Redesigning an antibody against a Calidithermus HMA domain

The starting design was an antibody Fv set against the β-strands and nearby loops of an HMA domain-containing protein from Calidithermus.

Target: MSALSRIKRIIVTLSGPNLKAAQLERLRAELEALPGVIGAFISAQTEMAHVVFDSERIKWAQIQKRLEEAGLEVKTLGLGGEHLDPLRAQGA

Starting design: VH: QVQLVESGGGVVQPGRSLRLSCAASGFTFSDYIMHWVRQAPGKGLEWVAVIWYDGSNKYYTDSVKGRFTISRDNSKNTLYLQMNTLRAEDTAVYYCARDLGDEDEYDLYGMDVWGKGTTVTVSS VL: DIQMTQSPSSLSASVGDRVTITCRASQSIYIFLNWYQQKPGKAPKLLIYAARSLQSGVPSRFSGSGSGTDFTLTISSLQPEDFATYYCQQDLLIPYTFGGGTKVEIK

Folding the sequences together gives this model.
Amino acid sequence: MSALSRIKRIIVTLSGPNLKAAQLERLRAELEALPGVIGAFISAQTEMAHVVFDSERIKWAQIQKRLEEAGLEVKTLGLGGEHLDPLRAQGA
Amino acid sequence: QVQLVESGGGVVQPGRSLRLSCAASGFTFSDYIMHWVRQAPGKGLEWVAVIWYDGSNKYYTDSVKGRFTISRDNSKNTLYLQMNTLRAEDTAVYYCARDLGDEDEYDLYGMDVWGKGTTVTVSS
Amino acid sequence: DIQMTQSPSSLSASVGDRVTITCRASQSIYIFLNWYQQKPGKAPKLLIYAARSLQSGVPSRFSGSGSGTDFTLTISSLQPEDFATYYCQQDLLIPYTFGGGTKVEIK
Repeated sequence: MSALSRIKRIIVTLSGPNLKAAQLERLRAELEALPGVIGAFISAQTEMAHVVFDSERIKWAQIQKRLEEAGLEVKTLGLGGEHLDPLRAQGA
Repeated sequence: QVQLVESGGGVVQPGRSLRLSCAASGFTFSDYIMHWVRQAPGKGLEWVAVIWYDGSNKYYTDSVKGRFTISRDNSKNTLYLQMNTLRAEDTAVYYCARDLGDEDEYDLYGMDVWGKGTTVTVSS
Repeated sequence: DIQMTQSPSSLSASVGDRVTITCRASQSIYIFLNWYQQKPGKAPKLLIYAARSLQSGVPSRFSGSGSGTDFTLTISSLQPEDFATYYCQQDLLIPYTFGGGTKVEIK
């Protein structure tokens, strides 16, 4: 674990009715413009986003809100909210 | 005690299929993202595929897309790689590997547990 | 895809030497770089994650440094058991590419 690092990365999968490349590129650029976001990568082909940020300048909740405001559903990689019941949340 | 054991390798002709299995023990398999990594004889490591803990998301390196399918059965603690339309360049030792996500930091932490590998040889 | 270039491809050193292996990414991967050790006939072993975080059970003579595109694995005092091939690997973007490896031989 990177216990001493301020730099965090969150990997999410995206879904939504309109994952068009031009819209995703605008969103990517908007995310990178947020104070505290260091880099953002969004791919329509993989339906994934990777967001690298300074955790002392911005919180994931703020980044996630911006993604959701763009009309995207966000599923994070094996993370916080899911730790309450991630083990039993099989793809059943 | 934490262990991954691959099986299903063998010698096959080009165009044939093989299914690799990776049996996990000593940890809660459904908590982990799993990878396949291969190594051709005398060559370096090549990442092949990854699957999310619930089996819902699967991703592949370009050279195997459309031919290989990663899957998991969490009730059997088993990871699979279905390899169709095999080619000579698929000849390698195939490793399964566990990746630990960080619940507090939403991050990948490298492949911390590896199996000992199973050998696939594709030859005419 | 992000290319990972390791150098040197091989090196020889004496027990006790400081050994440095470098890894360069074709674009910034920030700190999302892992180091693995592989001994002949064995599976790889994770040494370092997130560029500089030492994996549990790995001797403190191993250290990682760097960020962005240029990364270094250092062995401060080479031991006979460090004869192995070392790989860097980025885990920022799929596909999660490895470097070509650095073979370390003990004189």

These structures and binding outcomes were all computed, and none was measured. Numbering runs sequentially along each chain. Antibody residues are labelled heavy or light, and all others belong to the target.

Heavy CDR-H2 lay across Ile11, Thr13, Met48 and Leu77, while the acidic CDR-H3 formed salt bridges with Lys8 and Arg9. The light chain covered Ile7, Ile38, Phe41 and Val52 and hydrogen-bonded to Arg9 and His50. Each mutant was made from, and compared with, the best design so far, called the template.

1. Heavy D31M ranked about the same as the starting design. Heavy Asp31, in CDR-H1, had no lasting target contact, whereas methionine reached Leu84 and Asp85. The pose shifted, adding hydrogen bonds to Asp85 but parting heavy Tyr106 from Leu79. Gains and losses may have cancelled, and the template stayed unchanged.

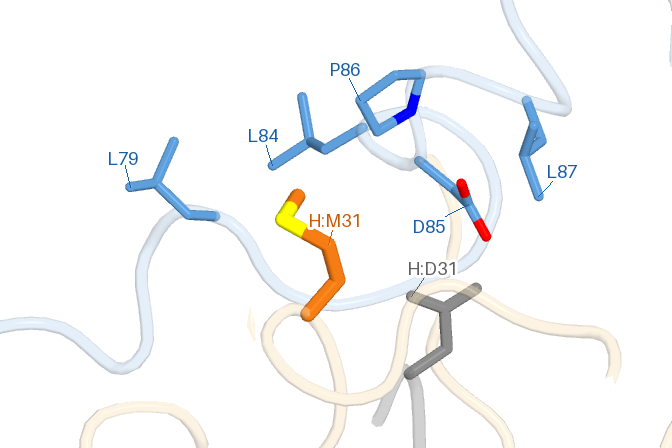
Heavy D31M near Leu84 and Asp85, with the old side chain gray, the new one orange and target residues blue. Only one of the repeated predictions is pictured each time, with dashes for its possible hydrogen bonds; the text goes by what most predictions agree on, which may be fewer bonds.

2. Heavy L108R with light Y30H was predicted to bind more weakly. Heavy Leu108, in CDR-H3, had rested against Ile11 and Leu77, and light Tyr30, in CDR-L1, against Ile38, Phe41 and Val52. The mutant could not be placed reliably. Both replacements brought more polar groups to hydrophobic surfaces, so either could have been responsible.

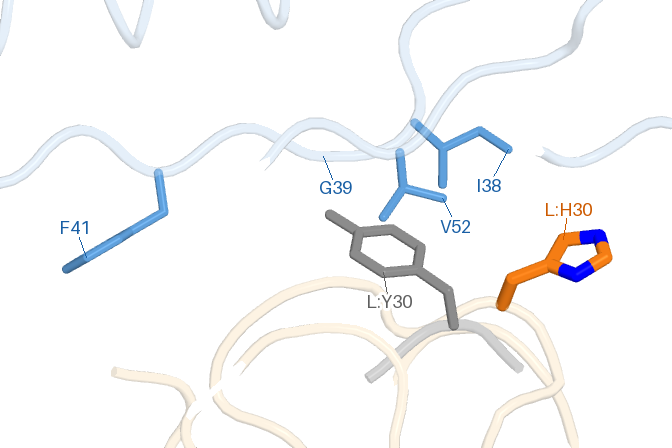
Light Y30H beside Ile38, Phe41 and Val52.

3. Light F32L was expected to hurt binding. The CDR-L1 phenylalanine had lain against Arg9 and Val52, and the mutant's position was uncertain. Leucine is also hydrophobic, but lacks the flat aromatic face that probably suited the arginine.

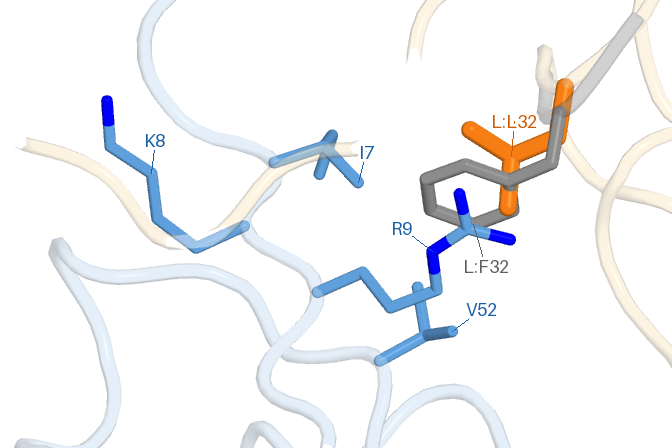
Light F32L with Ile7, Lys8, Arg9 and Val52.

4. Heavy D99I/D107E, both in CDR-H3, was predicted to improve binding and became the template. Heavy Asp107 had formed a salt bridge with Arg9, while the longer glutamate paired with Lys8 in a shifted pose. Heavy Asn57 picked up Leu77, though heavy Ile33 lost it and heavy Trp52 left Thr13. Heavy position 99 held no steady contact before or after, but an indirect effect on loop shape remained possible.

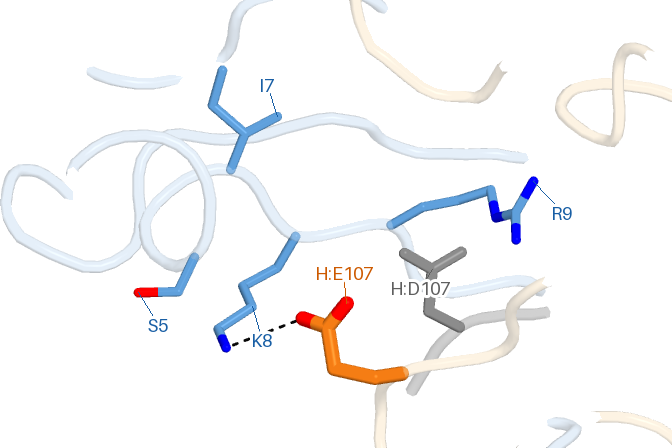
Heavy D107E near Lys8 and Arg9.

5. Heavy L108S with light Y30H ranked far worse. In this template, heavy Leu108 touched Gly78 and bonded to Arg9 through its backbone, while light Tyr30 still covered Ile38, Phe41 and Val52. No dependable pose emerged. The recurrence of light Y30H cast suspicion on that replacement, although it was never tested alone.

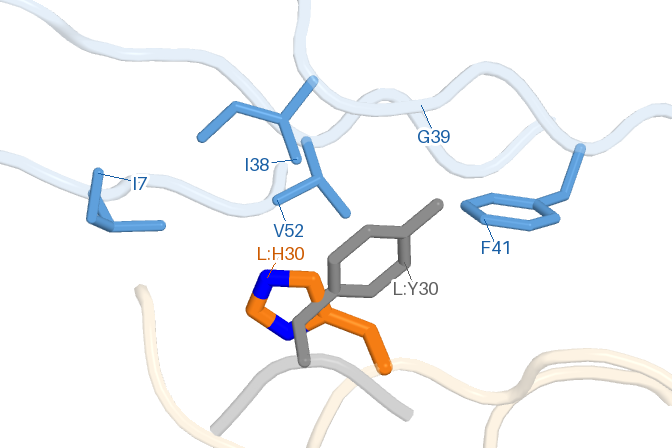
Light Y30H among Ile7, Ile38, Phe41 and Val52.

6. Heavy Y59D/D102K was predicted to destabilize the complex severely. Heavy Tyr59, in CDR-H2, had leaned on Met48, and heavy Asp102, in CDR-H3, had only grazed Leu79. The mutant's placement was unresolved. A short carboxylate may have been a poor cover for methionine, or the charge reversal may have been unwelcome near a basic surface.

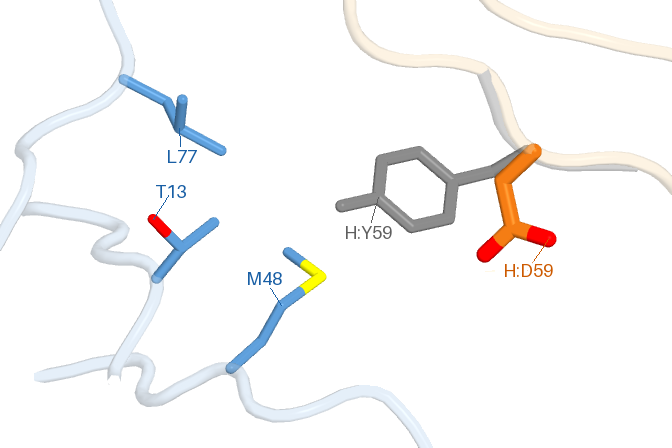
Heavy Y59D near Thr13, Met48 and Leu77, with the mutant overlaid on the earlier pose.

7. Light I31K was predicted to bind more tightly and was carried forward. The CDR-L1 isoleucine had touched Leu4 and Ile7. Lysine kept the Leu4 contact and added a hydrogen bond to the Ile7 backbone, and light Ser67, in the framework, also met Leu4. A long hydrocarbon stem with a polar tip apparently suited this spot, despite the like charge of nearby Lys8.

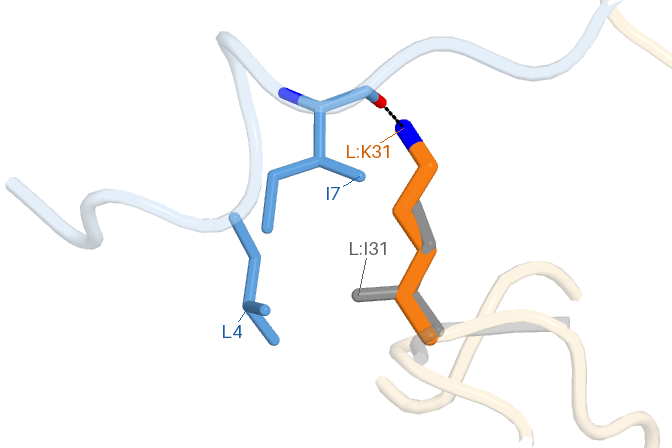
Light I31K beside Leu4 and Ile7, with the old binder overlaid on the new pose.

8. Heavy W52D/Y59H ranked far better, making it the new template. In CDR-H2, aspartate kept the tryptophan's contact with Leu77 and added a hydrogen bond to the Gly78 backbone. Histidine preserved the tyrosine's contact with Met48 and bonded to Thr13. As the pose shifted, heavy Val50 reached Leu77, heavy Ile33 met Gly78, and heavy Asn57 also bonded to Thr13. Smaller polar side chains may have let the loop settle closer, with the credit belonging to the pair.

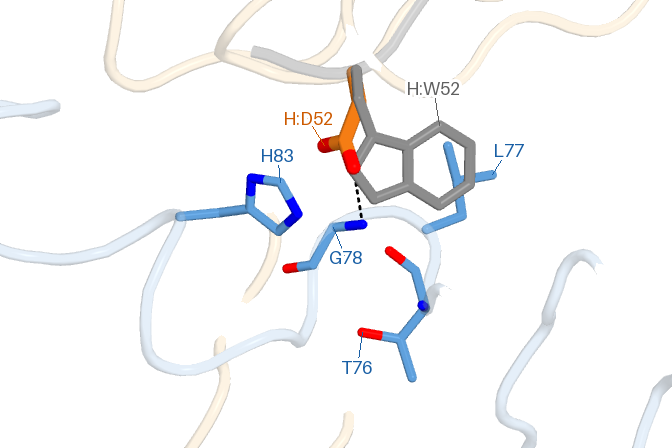
Heavy W52D near Leu77 and Gly78, with the old binder overlaid on the new pose.

9. Light I94T was predicted to impair binding sharply. This CDR-L3 isoleucine had nestled against Ile11 and Met48, with its backbone bonded to His50. The mutant had no trustworthy pose. Threonine is similarly branched but smaller and polar, which suggested that the site depended on hydrophobic bulk.

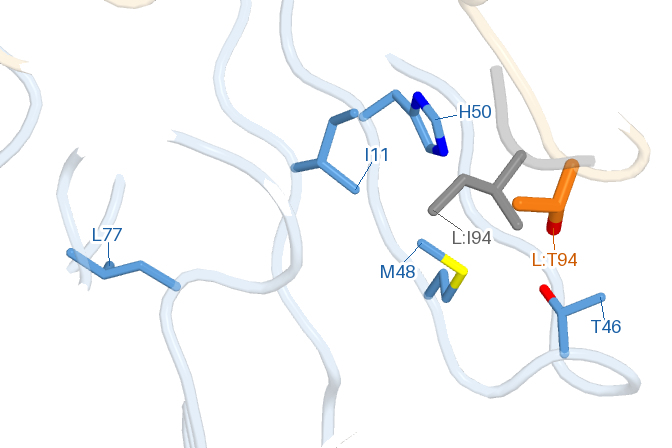
Light I94T with Ile11, Met48 and His50.

10. Heavy V50T with light I94R was expected to hurt considerably, and its pose was left in doubt. Threonine introduced a hydroxyl where heavy Val50, in CDR-H2, had met Leu77. Arginine introduced a charge where light Ile94 had met Ile11 and Met48. The result fitted a hydrophobic preference at light position 94 but could not separate the replacements.

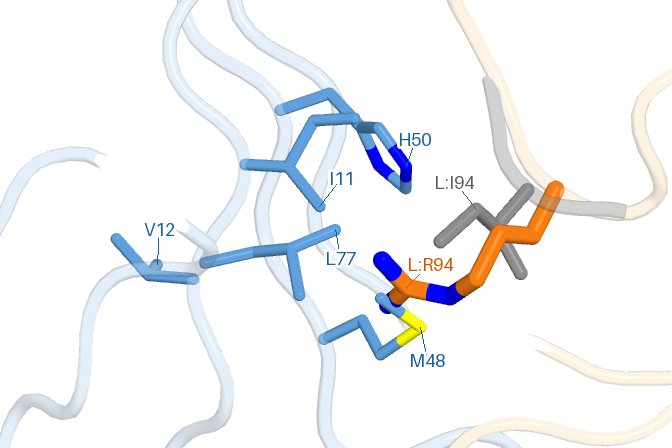
Light I94R near Ile11, Met48 and His50, with the mutant overlaid on the earlier pose.

11. Heavy Y53F with light L93S was predicted to bind much more weakly. Heavy Tyr53, in CDR-H2, had bonded to the Gly78 backbone and touched Leu84, while light Leu93, in CDR-L3, had lain against Phe41 and His50. The model could not settle on a placement. Losing either the tyrosine's hydroxyl or the leucine's bulk could have explained this.

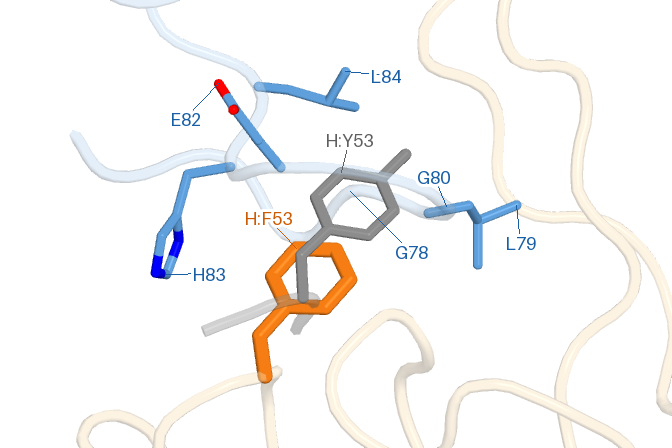
Heavy Y53F near Gly78 and Leu84.

12. Light F32H ranked far below the template. The phenylalanine by then spanned Ile7, Lys8 and Arg9, and the mutant yielded no reliable pose. Histidine kept a ring, but a smaller, more polar one. Together with the leucine result, this suggested a need for both aromatic shape and hydrophobic surface.

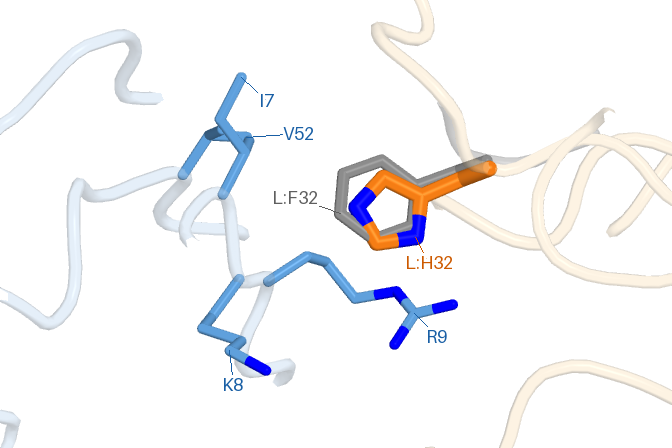
Light F32H beside Ile7, Lys8 and Arg9, with the mutant overlaid on the earlier pose.

13. Heavy D31N with light L93W was predicted to impair binding greatly. Asparagine bonded to His83, where heavy Asp31 had lacked a steady partner, and tryptophan added Ala49 to the leucine's Phe41 and His50 contacts. Heavy Tyr53 also reached Leu79 and Gly80. However, heavy Asp52 lost its bond to Gly78, and heavy Glu105 and heavy Tyr106 let go of Lys8. The bulky indole may have disturbed the fit, though the contacts did not clearly explain so large a drop.

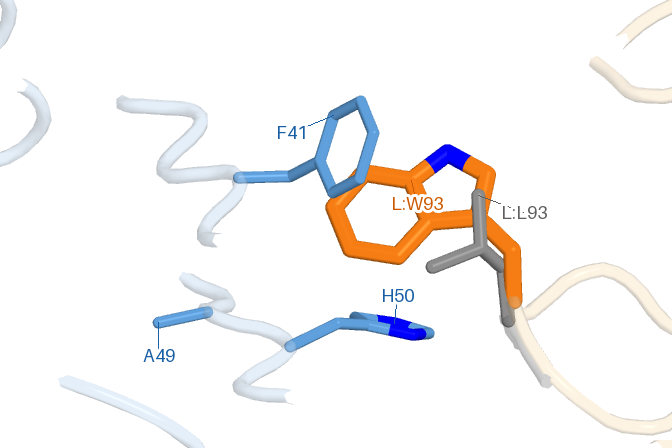
Light L93W with Phe41, Ala49 and His50.

14. Heavy N57T/L108D left predicted binding essentially unchanged, so the template was kept. In CDR-H2, threonine touched Leu77 in place of the asparagine's bonds to Thr13 and the Lys75 backbone, while heavy Ser56 bonded to Lys75. Heavy Leu108 had touched Arg9 and Leu79, and aspartate instead formed a salt bridge with Arg9. Light Asp91 lost its own bridge to that arginine, and heavy Asp52 left Leu77 and Gly78. The mutant seemed mainly to exchange one set of interactions for another.

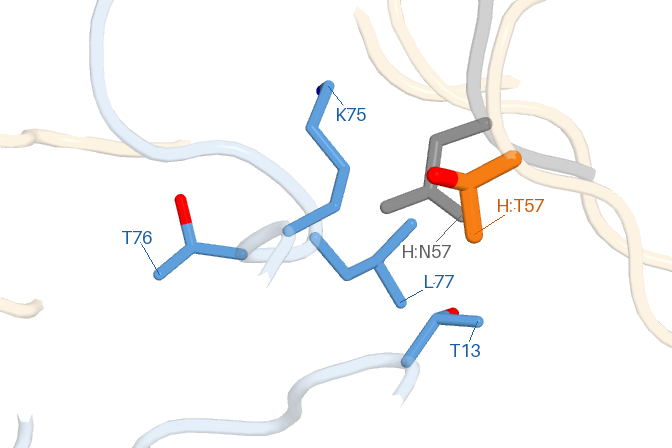
Heavy N57T near Thr13, Lys75 and Leu77.

15. Heavy L108T with light D91E was predicted to stabilize the complex, and both replacements were retained. Threonine kept the leucine's contact with Leu79 but not with Arg9. In CDR-L3, glutamate preserved the aspartate's backbone bond to Arg9 but dropped the salt bridge. Heavy Tyr53 lost its bond to Gly78, yet CDR-H1 gained contacts with Gly80 and Gly81, including a backbone-to-backbone hydrogen bond from heavy Asp31. That closer fit may have outweighed the losses.

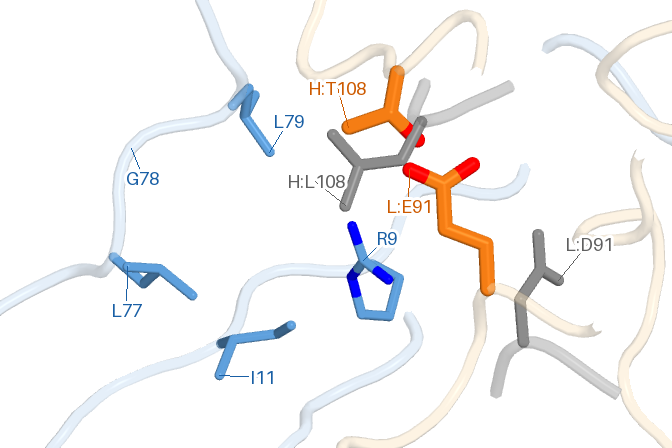
Heavy L108T and light D91E with Arg9, Ile11 and Leu79.

The best design combined heavy W52D/Y59H/D99I/D107E/L108T with light I31K/D91E. It ranked far better than the start, and its interface was predicted with confidence.

Final design: VH: QVQLVESGGGVVQPGRSLRLSCAASGFTFSDYIMHWVRQAPGKGLEWVAVIDYDGSNKHYTDSVKGRFTISRDNSKNTLYLQMNTLRAEDTAVYYCARILGDEDEYETYGMDVWGKGTTVTVSS VL: DIQMTQSPSSLSASVGDRVTITCRASQSIYKFLNWYQQKPGKAPKLLIYAARSLQSGVPSRFSGSGSGTDFTLTISSLQPEDFATYYCQQELLIPYTFGGGTKVEIK

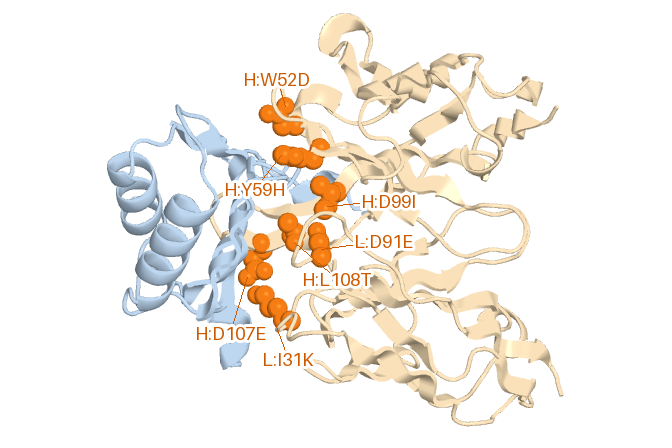
The final complex, with the target pale blue, the binder pale orange and side chains differing from the start as orange spheres.

For this target, the predictions favor hydrophobic coverage from the light chain. The clearest cases are phenylalanine at light position 32, over Ile7, Lys8 and Arg9, and isoleucine at light position 94, against Ile11 and Met48. Light Tyr30 and light Leu93 also look worth keeping, though they were only changed in pairs. Lysine at light position 31 suits Leu4 and the exposed Ile7 backbone.

On the heavy chain, the predictions favor compact polar residues, with aspartate at position 52 beside Leu77 and histidine at position 59 bonding to Thr13. Heavy Glu107 pairs with Lys8, heavy Tyr106 lies against Ile10, Phe53 and Trp60, and heavy position 108 can take a small polar side chain. Heavy Tyr53, CDR-H1 and CDR-H3 follow the Gly78 to Gly81 loop, whose glycines leave the backbone accessible.

The predictions argue against smaller or more polar replacements at light positions 32 and 94. They also caution against chasing extra contacts or salt bridges, which did not reliably improve the ranking when other interactions gave way.